# Side-chain substitutions in a minibinder against GldH

The target is the gliding motility lipoprotein GldH from Salinivirgaceae.

Target sequence: MKNVSLLLFVMLFAFFGCDRNSVLDQYSSMSKEQWHMDSLKHFQFNIDDSLAIYSMYLNIRNTGEYGYSNLIIFADTDLPGEQHIRDTINCILADDKGEWLGSGFGSIWTNKIPYKTRVRFPRTGKYELTLQHGMREEELEGITDIGVRIEKLN

Starting binder sequence: VDDEEKKFKNVEELVEYLINKYNEPGGSARFLERQVEYQYKQLKKGEITLEELEKEFIKLAKLVKKR

Backbone model:
Amino acid sequence: MKNVSLLLFVMLFAFFGCDRNSVLDQYSSMSKEQWHMDSLKHFQFNIDDSLAIYSMYLNIRNTGEYGYSNLIIFADTDLPGEQHIRDTINCILADDKGEWLGSGFGSIWTNKIPYKTRVRFPRTGKYELTLQHGMREEELEGITDIGVRIEKLN
Amino acid sequence: VDDEEKKFKNVEELVEYLINKYNEPGGSARFLERQVEYQYKQLKKGEITLEELEKEFIKLAKLVKKR
């Protein structure tokens, strides 16, 4: 009988592990760690409360083979109401000595880059964020994943 | 200061102009066409000036840092 009670407790604990403040937390992986300039990465999300405060982050995973200290990202947002905004984001991935700034795990460094913090969205509805690299190469080597995290702040 | 705005038939002419003017090794011509395609459309619509486009082009070129 104690084993059944422990199982129910573990199952209940597993349900409480969900991230309830996340509006979007998604990665798009690169085939063979190669990101072509025409390979656009699309992220869709819904905003249900235009009066709430949100923060947006870009998550970038790089290998030691990445040849630059930064990653330039073009972020195109399609808003409800046929509005479009383009931002250019300079993501710093290594310091002046060439040491990776991300959190290392194996041979992969993970970077969480603030994009827009403590902001409101102008309207409720469906948004699409599209990411494109702005580096001066057609085929960019050494980026394994690009992700978007959007969280609702209380 | 030239009062006439330069006109470009296509984005390829704009890229050739930028490469020649700034003598900057910035990647393949195809990459540069994709990089400025949005701004080229804005230029054709009169939403930005050529000067504004050139400033952004130079800014992006200076941002790339080899490790």
């Amino acid at each position: 009988m104690k084993n059944v009670s422990l199982l129910l407790f573990v199952m209940l604990f597993a349900f409480f592990g969900c991230d309830r403040n996340s509006v979007l937390d998604q990665y798009s992986s690169m085939s063979k760690e190669q990101w072509h300039m025409d390979s656009l990465k699309h992220f869709q999300f819904n905003i249900d409360d235009s009066l709430a405060i949100y923060s947006m982050y870009l998550n970038i995973r790089n290998t030691g083979e990445y040849g630059y200290s930064n990653l330039i990202i073009f972020a195109d947002t399609d808003l409800p109401g046929e509005q479009h905004i383009r931002d250019t984001i300079n993501c710093i991935l290594a310091d002046d000595k060439g040491e990776w700034l991300g959190s290392g795990f194996g041979s992969i460094w993970t970077n969480k880059i603030p994009y827009k913090t403590r902001v409101r969205f102008p309207r409720t509805g469906k948004y699409e964020l599209t990411l494109q690299h702005g580096m001066r190469e057609e085929e960019l080597e050494g980026i394994t994943d690009i992700g978007v995290r959007i969280e609702k702040l209380n | 200061v030239d009062d006439e705005e330069k006109k470009f038939k296509n984005v390829e002419e704009l890229v050739e102009y930028l490469i020649n003017k700034y003598n900057e090794p910035g990647g393949s011509a195809r990459f540069l066409e994709r990089q400025v395609e949005y701004q080229y459309k804005q230029l054709k619509k009169g939403e930005i000036t050529l000067e504004e486009l050139e400033k952004e082009f130079i800014k992006l070129a200076k941002l790339v840092k080899k490790r």

Nothing here rests on a binding measurement; all structures and outcomes are predictions.

## Helix 4 and the C-terminal tail

The first step gives the binder aspartate in place of Glu56, isoleucine in place of Leu63 and lysine in place of Arg67. Glu56 grazes target Thr88, Leu63 contacts target Asn70 and Ile72, and Arg67 lies against target Tyr68, Gly98 and Trp100, hydrogen-bonding to target Gly67 and Gly98. Next to the starting design, this variant is predicted to bind worse and is dropped. It has no reliable binding position, so the cause is unclear.

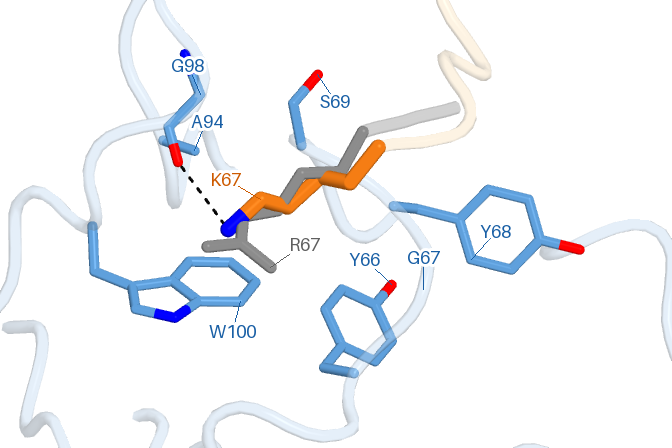
Lysine in place of Arg67 near target Tyr68, Gly98 and Trp100, with the old side chain gray, the new one orange and target residues blue. Dashes in these pictures mark polar contacts in a single prediction; the text counts only contacts that most of the models share.

The next step puts aspartate in place of Ser28, lysine in place of Glu33 and methionine in place of Leu63. Ser28 hydrogen-bonds to target Glu138, Glu33 has no lasting contact, and Leu63 meets target Asn70 and Ile72. With these substitutions, binding is likely to be better, and all are kept. Met63 additionally reaches target Asn90, while Asp28 and Lys33 find no stable partner. Binder Glu24 and Arg30 form salt bridges with target Arg136 and Glu138, respectively, although Arg30 loses target Asp38. Longer reach and new charge pairs may both help.

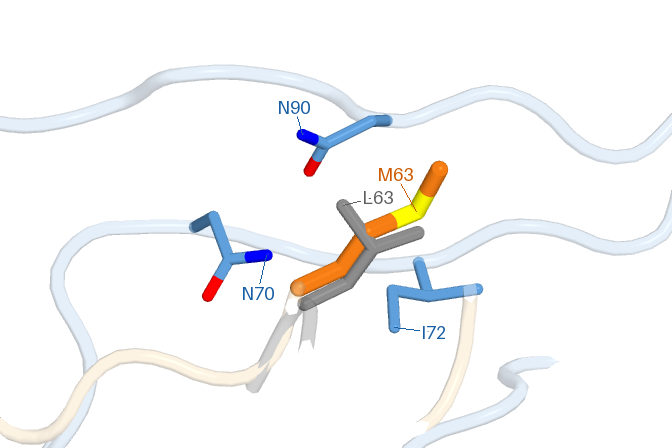
Methionine in place of Leu63, with target Asn70, Ile72 and Asn90.

Threonine in place of Asn10, proline in place of Gly26, glutamate in place of Lys59 and tyrosine in place of Leu60 follow. Only Leu60 steadily touches the target, at Ile72 and Phe74. The predicted result is improved binding, making this the best design so far. Tyr60 retains those contacts, adds target Thr88 and hydrogen-bonds to the backbone of target Gly134, while binder Asp28 pairs with target Arg136. A ring with a polar tip plausibly suits this site, though the credit cannot be divided.

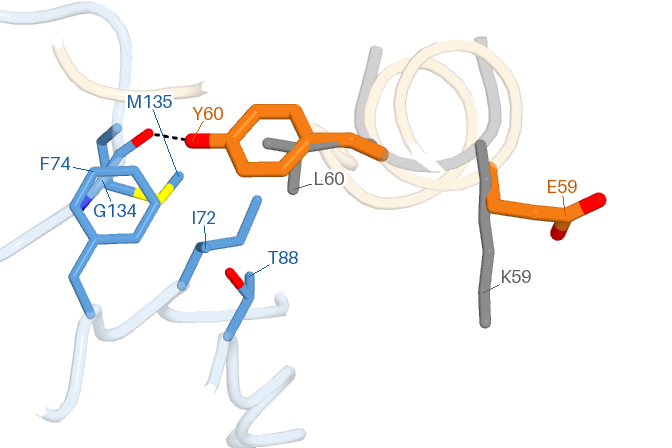
Tyrosine in place of Leu60 and glutamate in place of Lys59, with target Ile72, Phe74, Thr88 and Gly134.

Glycine in place of Lys66 removes a side chain resting on target Tyr68. Put simply, the binder is expected to hold much less tightly, and lysine stays. Gly66 only brushes target Gly67, Tyr68 and Ser69, probably leaving the ring less covered and the tail more flexible.

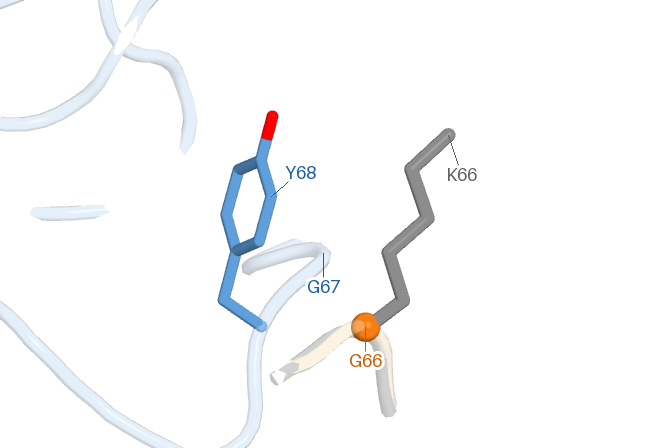
Glycine in place of Lys66, with target Gly67 and Tyr68.

Leucine in place of Val64 enlarges another neighbor of target Tyr68. Predicted affinity is far lower than for the best design so far, so valine remains. Leu64 leaves Tyr68 for target Ile72, Met135 and Arg136, suggesting that the larger side chain fits the site poorly.

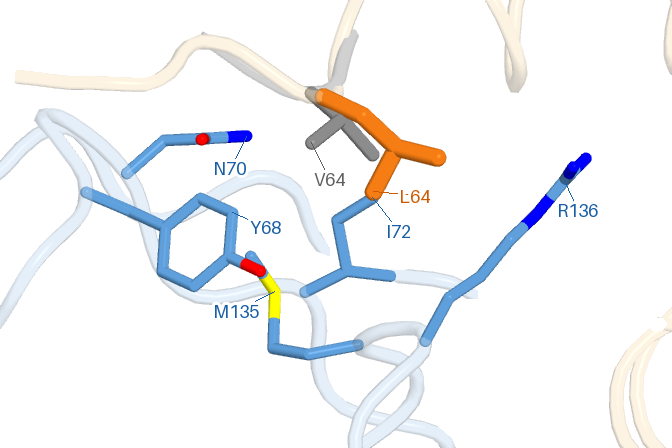
Leucine in place of Val64, with target Tyr68, Ile72, Met135 and Arg136.

Arginine in place of Tyr60 replaces the ring that contacts target Ile72, Phe74, Thr88 and Gly134. Next to the best design so far, the variant binds worse in the model and is discarded. The binder shifts, and Arg60 meets target Ile72, Thr88 and Asn90 but neither Phe74 nor Gly134. Binder Met63 also loses target Asn70 and Ile72. A flexible, charged chain seems ill suited to this largely nonpolar patch.

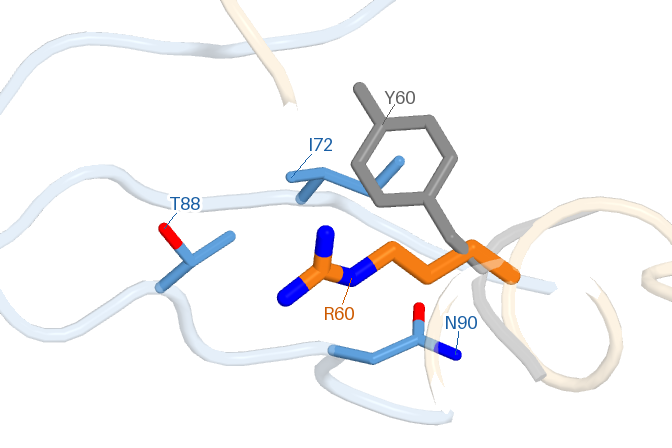
Arginine in place of Tyr60 near target Ile72, Thr88 and Asn90, with the earlier binder overlaid on the new pose.

## Helix 3 and neighboring contacts from helix 4

This step introduces glutamate in place of Arg30, alanine in place of Arg34 and arginine in place of Glu37. Arg30 forms a salt bridge with target Glu138, Arg34 hydrogen-bonds to target Met37 and Arg86, and Glu37 pairs with that same Arg86. If all three are made, binding is likely to be much poorer, so none is kept. No dependable complex emerges, perhaps because two charge reversals turn attraction into repulsion.

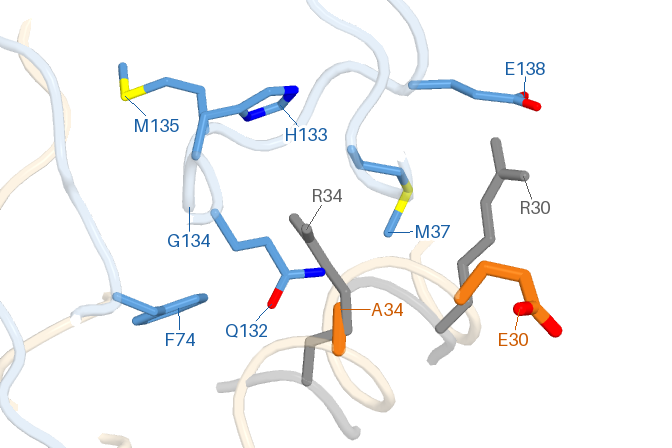
Alanine in place of Arg34 and glutamate in place of Arg30, with target Met37, Phe74 and Glu138.

Leucine in place of Met63 restores the original residue where methionine contacts target Asn70, Ile72 and Asn90. The computed result is poorer binding, and methionine is retained. Leu63 only skims Asn70, and binder Tyr60 loses target Ile72, Phe74 and Gly134. This isolated reversal suggests that methionine's long, unbranched chain helps seat helix 4.

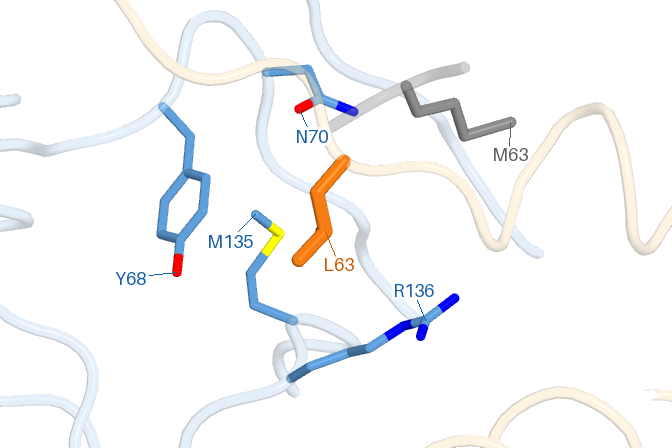
Leucine in place of Met63 near target Tyr68, Asn70 and Met135, with the earlier binder overlaid on the new pose.

Methionine in place of Phe31 alters a contact with target Met37, Arg136 and Glu137. In short, the binder is predicted to stick less tightly, and phenylalanine stays. Met31 keeps the same partners and its neighbors gain some, so the contacts do not explain the loss. A flat ring may simply fit better.

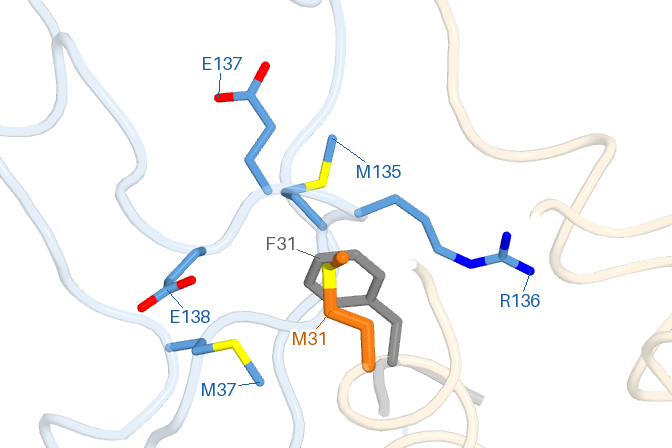
Methionine in place of Phe31, with target Met37, Arg136 and Glu137.

Next come glutamate in place of Arg30, proline in place of Arg34, arginine in place of Tyr38 and glutamate in place of Lys66. On the target, the original residues touch, respectively, Met37 and Glu138; Met37 and Arg86; His84, Ile85 and Arg86; and Tyr68. Modelled affinity is far lower, and the variant is rejected. Its placement is uncertain, but proline could distort helix 3, and like charges could repel at binder positions 30 and 38.

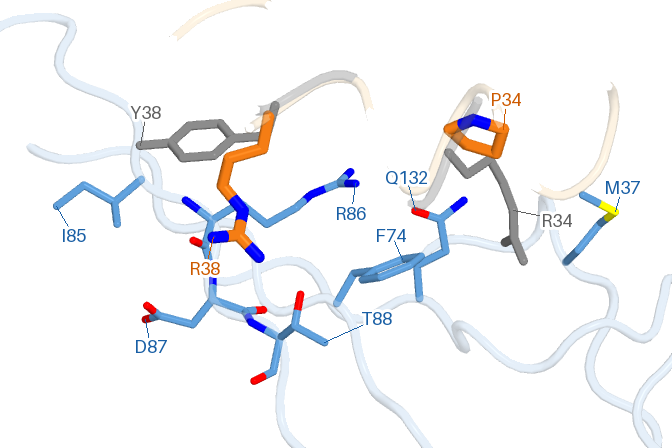
Arginine in place of Tyr38 and proline in place of Arg34 near target Met37, Phe74 and Arg86, with the variant overlaid on the earlier pose.

Phenylalanine in place of Tyr38 removes the hydroxyl from a ring lying along target His84, Ile85 and Arg86. Compared with the best design so far, predicted binding is worse, so tyrosine remains. Phe38 keeps His84 and Arg86 but loses Ile85. The hydroxyl may suit these polar surroundings, although no hydrogen bond is seen.

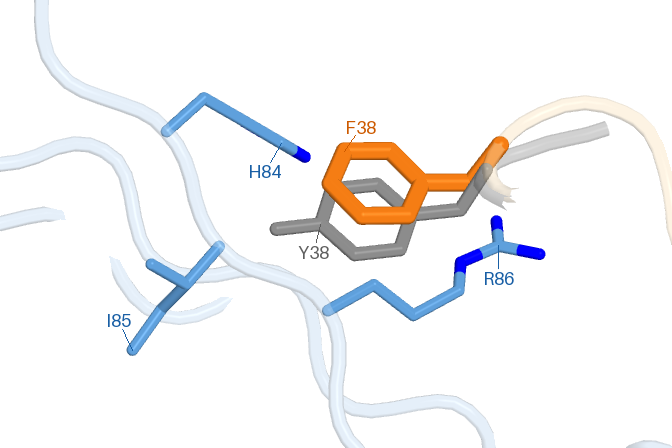
Phenylalanine in place of Tyr38, with target His84, Ile85 and Arg86.

Phenylalanine in place of Gln35 changes a residue that just grazes target Phe74 and Arg136. With this substitution, binding is likely to be better, and it is carried forward. Phe35 settles against Phe74, and the backbone of binder Ala61 hydrogen-bonds to Arg136. Contact between the two rings probably outweighs the losses, which include the salt bridge from binder Glu37 to target Arg86.

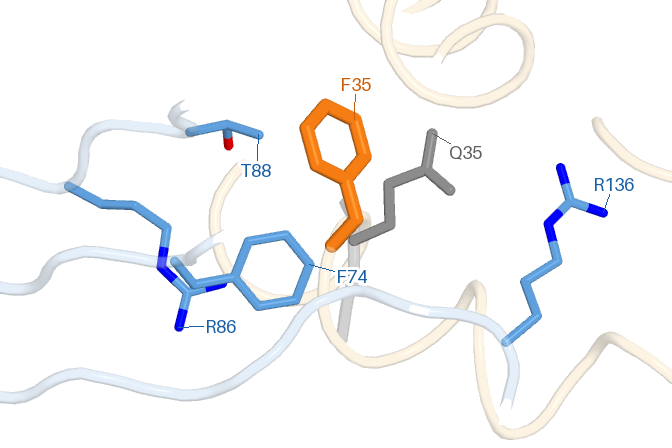
Phenylalanine in place of Gln35, with target Phe74, Arg86 and Arg136.

## Contacts across both helices and the tail

Isoleucine in place of Arg34, tyrosine in place of Met63 and histidine in place of Lys66 enter together. Arg34 now touches target Phe74 and hydrogen-bonds to the backbones of target Met37, His133 and Met135. Met63 contacts target Asn70, Ile72, Thr88 and Asn90, and Lys66 covers target Tyr68. The predicted outcome is much poorer binding, and none is adopted. The complex cannot be placed reliably; isoleucine's inability to make arginine's side-chain hydrogen bonds is one possible cause.

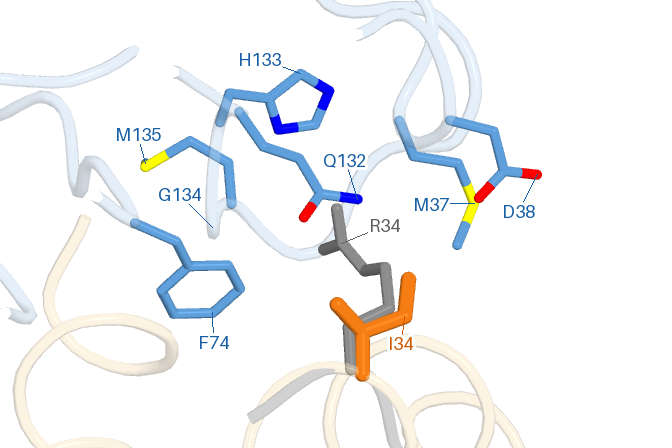
Isoleucine in place of Arg34 near target Met37, His133 and Met135, with the variant overlaid on the earlier pose.

Another step combines lysine in place of Glu24, isoleucine in place of Tyr38, arginine in place of Ala61 and histidine in place of Arg67. Glu24 and Ala61 engage target Arg136, Tyr38 rests on target Arg86, and Arg67 lies by target Tyr68 and Trp100. Put plainly, this binder is expected to stick far less tightly and is set aside. No trustworthy arrangement results, possibly because two new positive charges approach Arg136.

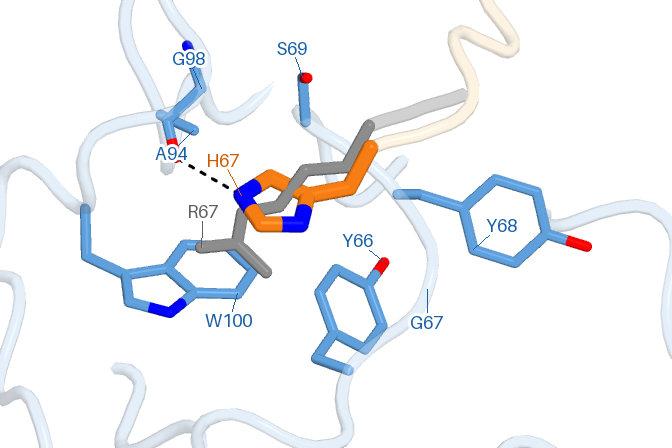
Histidine in place of Arg67, with target Tyr68, Gly98 and Trp100.

Leucine in place of Val64 returns, now with Phe35 present and valine touching target Tyr68 and Met135. Computed affinity is lower than for the best design so far, and valine stays. Leu64 keeps both partners, but binder Lys66 loses Tyr68 and Ala61 loses its bond to target Arg136. Here the extra bulk seems to disturb neighboring contacts.

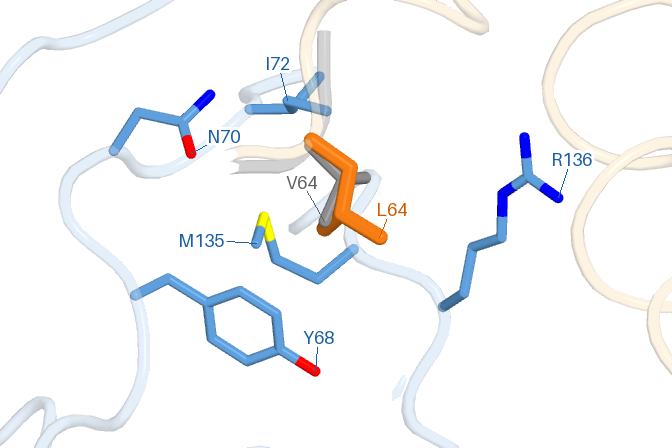
Leucine in place of Val64, with target Tyr68, Met135 and Arg136.

Alanine in place of Phe35, histidine in place of Tyr60, leucine in place of Ala61 and arginine in place of Lys65 follow. Phe35 and Tyr60 share target Phe74, while the backbone of Ala61 bonds to target Arg136 and that of Lys65 to target Ser69 and Asn70. Next to the best design so far, the variant is predicted to bind far worse and is dropped. Its position is unresolved, though shrinking both partners of Phe74 may contribute.

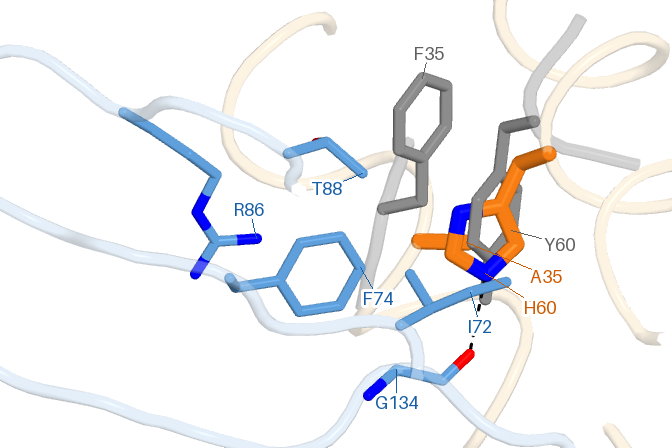
Histidine in place of Tyr60 and alanine in place of Phe35, with target Ile72, Phe74 and Gly134.

A further step uses alanine in place of Glu24, methionine in place of Arg34, tyrosine in place of Phe35 and serine in place of Val64. On the target, Glu24 pairs with Arg136, Arg34 bonds to several backbone groups, Phe35 meets Phe74, and Val64 touches Tyr68 and Met135. If these substitutions are made, binding is likely to be much poorer, so they are not kept. Tyr35 adds target Thr88, but Ala24 loses the salt bridge and Ser64 loses Met135. Met34 retains contact with target Met37 and Phe74 without arginine's side-chain hydrogen bonds. These losses probably act together.

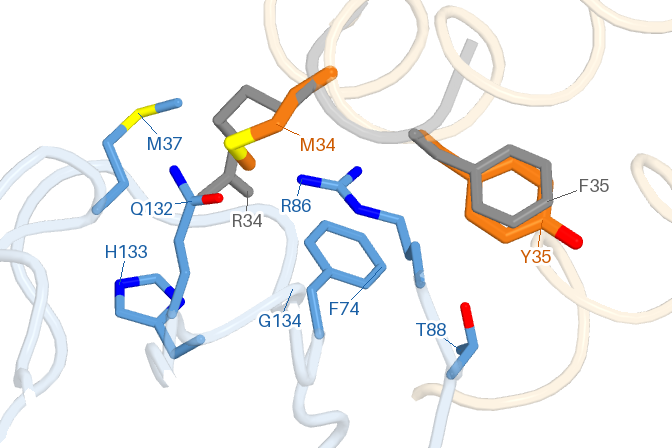
Methionine in place of Arg34 and tyrosine in place of Phe35, with target Met37, Phe74, Thr88 and His133.

## The interface as a whole

The best design overall carries Thr10, Pro26, Asp28, Lys33, Phe35, Glu59, Tyr60 and Met63. It is predicted to bind far better than the starting design, with a confidently modelled interface.

Final binder sequence: VDDEEKKFKTVEELVEYLINKYNEPPGDARFLKRFVEYQYKQLKKGEITLEELEKEFIEYAKMVKKR

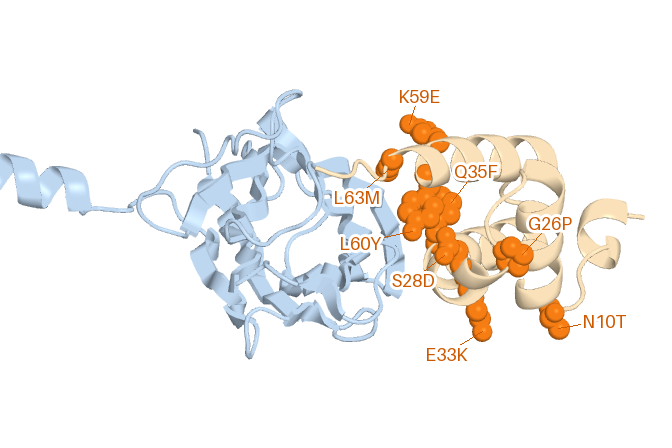
The final complex, with the target pale blue, the binder pale orange and side chains that differ from the start as orange spheres.

The predictions favor covering target Ile72 and Phe74 with aromatic rings at binder positions 35 and 60 and a flexible methionine at 63. On helix 3, they prefer phenylalanine at 31, by target Met37 and Arg136, and tyrosine at 38, by target Arg86. In the tail, compact Val64 and long Lys66 suit target Tyr68.

The favored design also sets binder Glu24 and Asp28 against target Arg136, Arg30 against target Glu138, Arg34 against exposed target backbone, and Arg67 beside target Trp100, although none of these positions is tested alone. The predictions argue against methionine at binder position 31, phenylalanine at 38, arginine at 60, leucine at 63 or 64 and glycine at 66, and, more tentatively, against reversing paired charges or removing Arg34.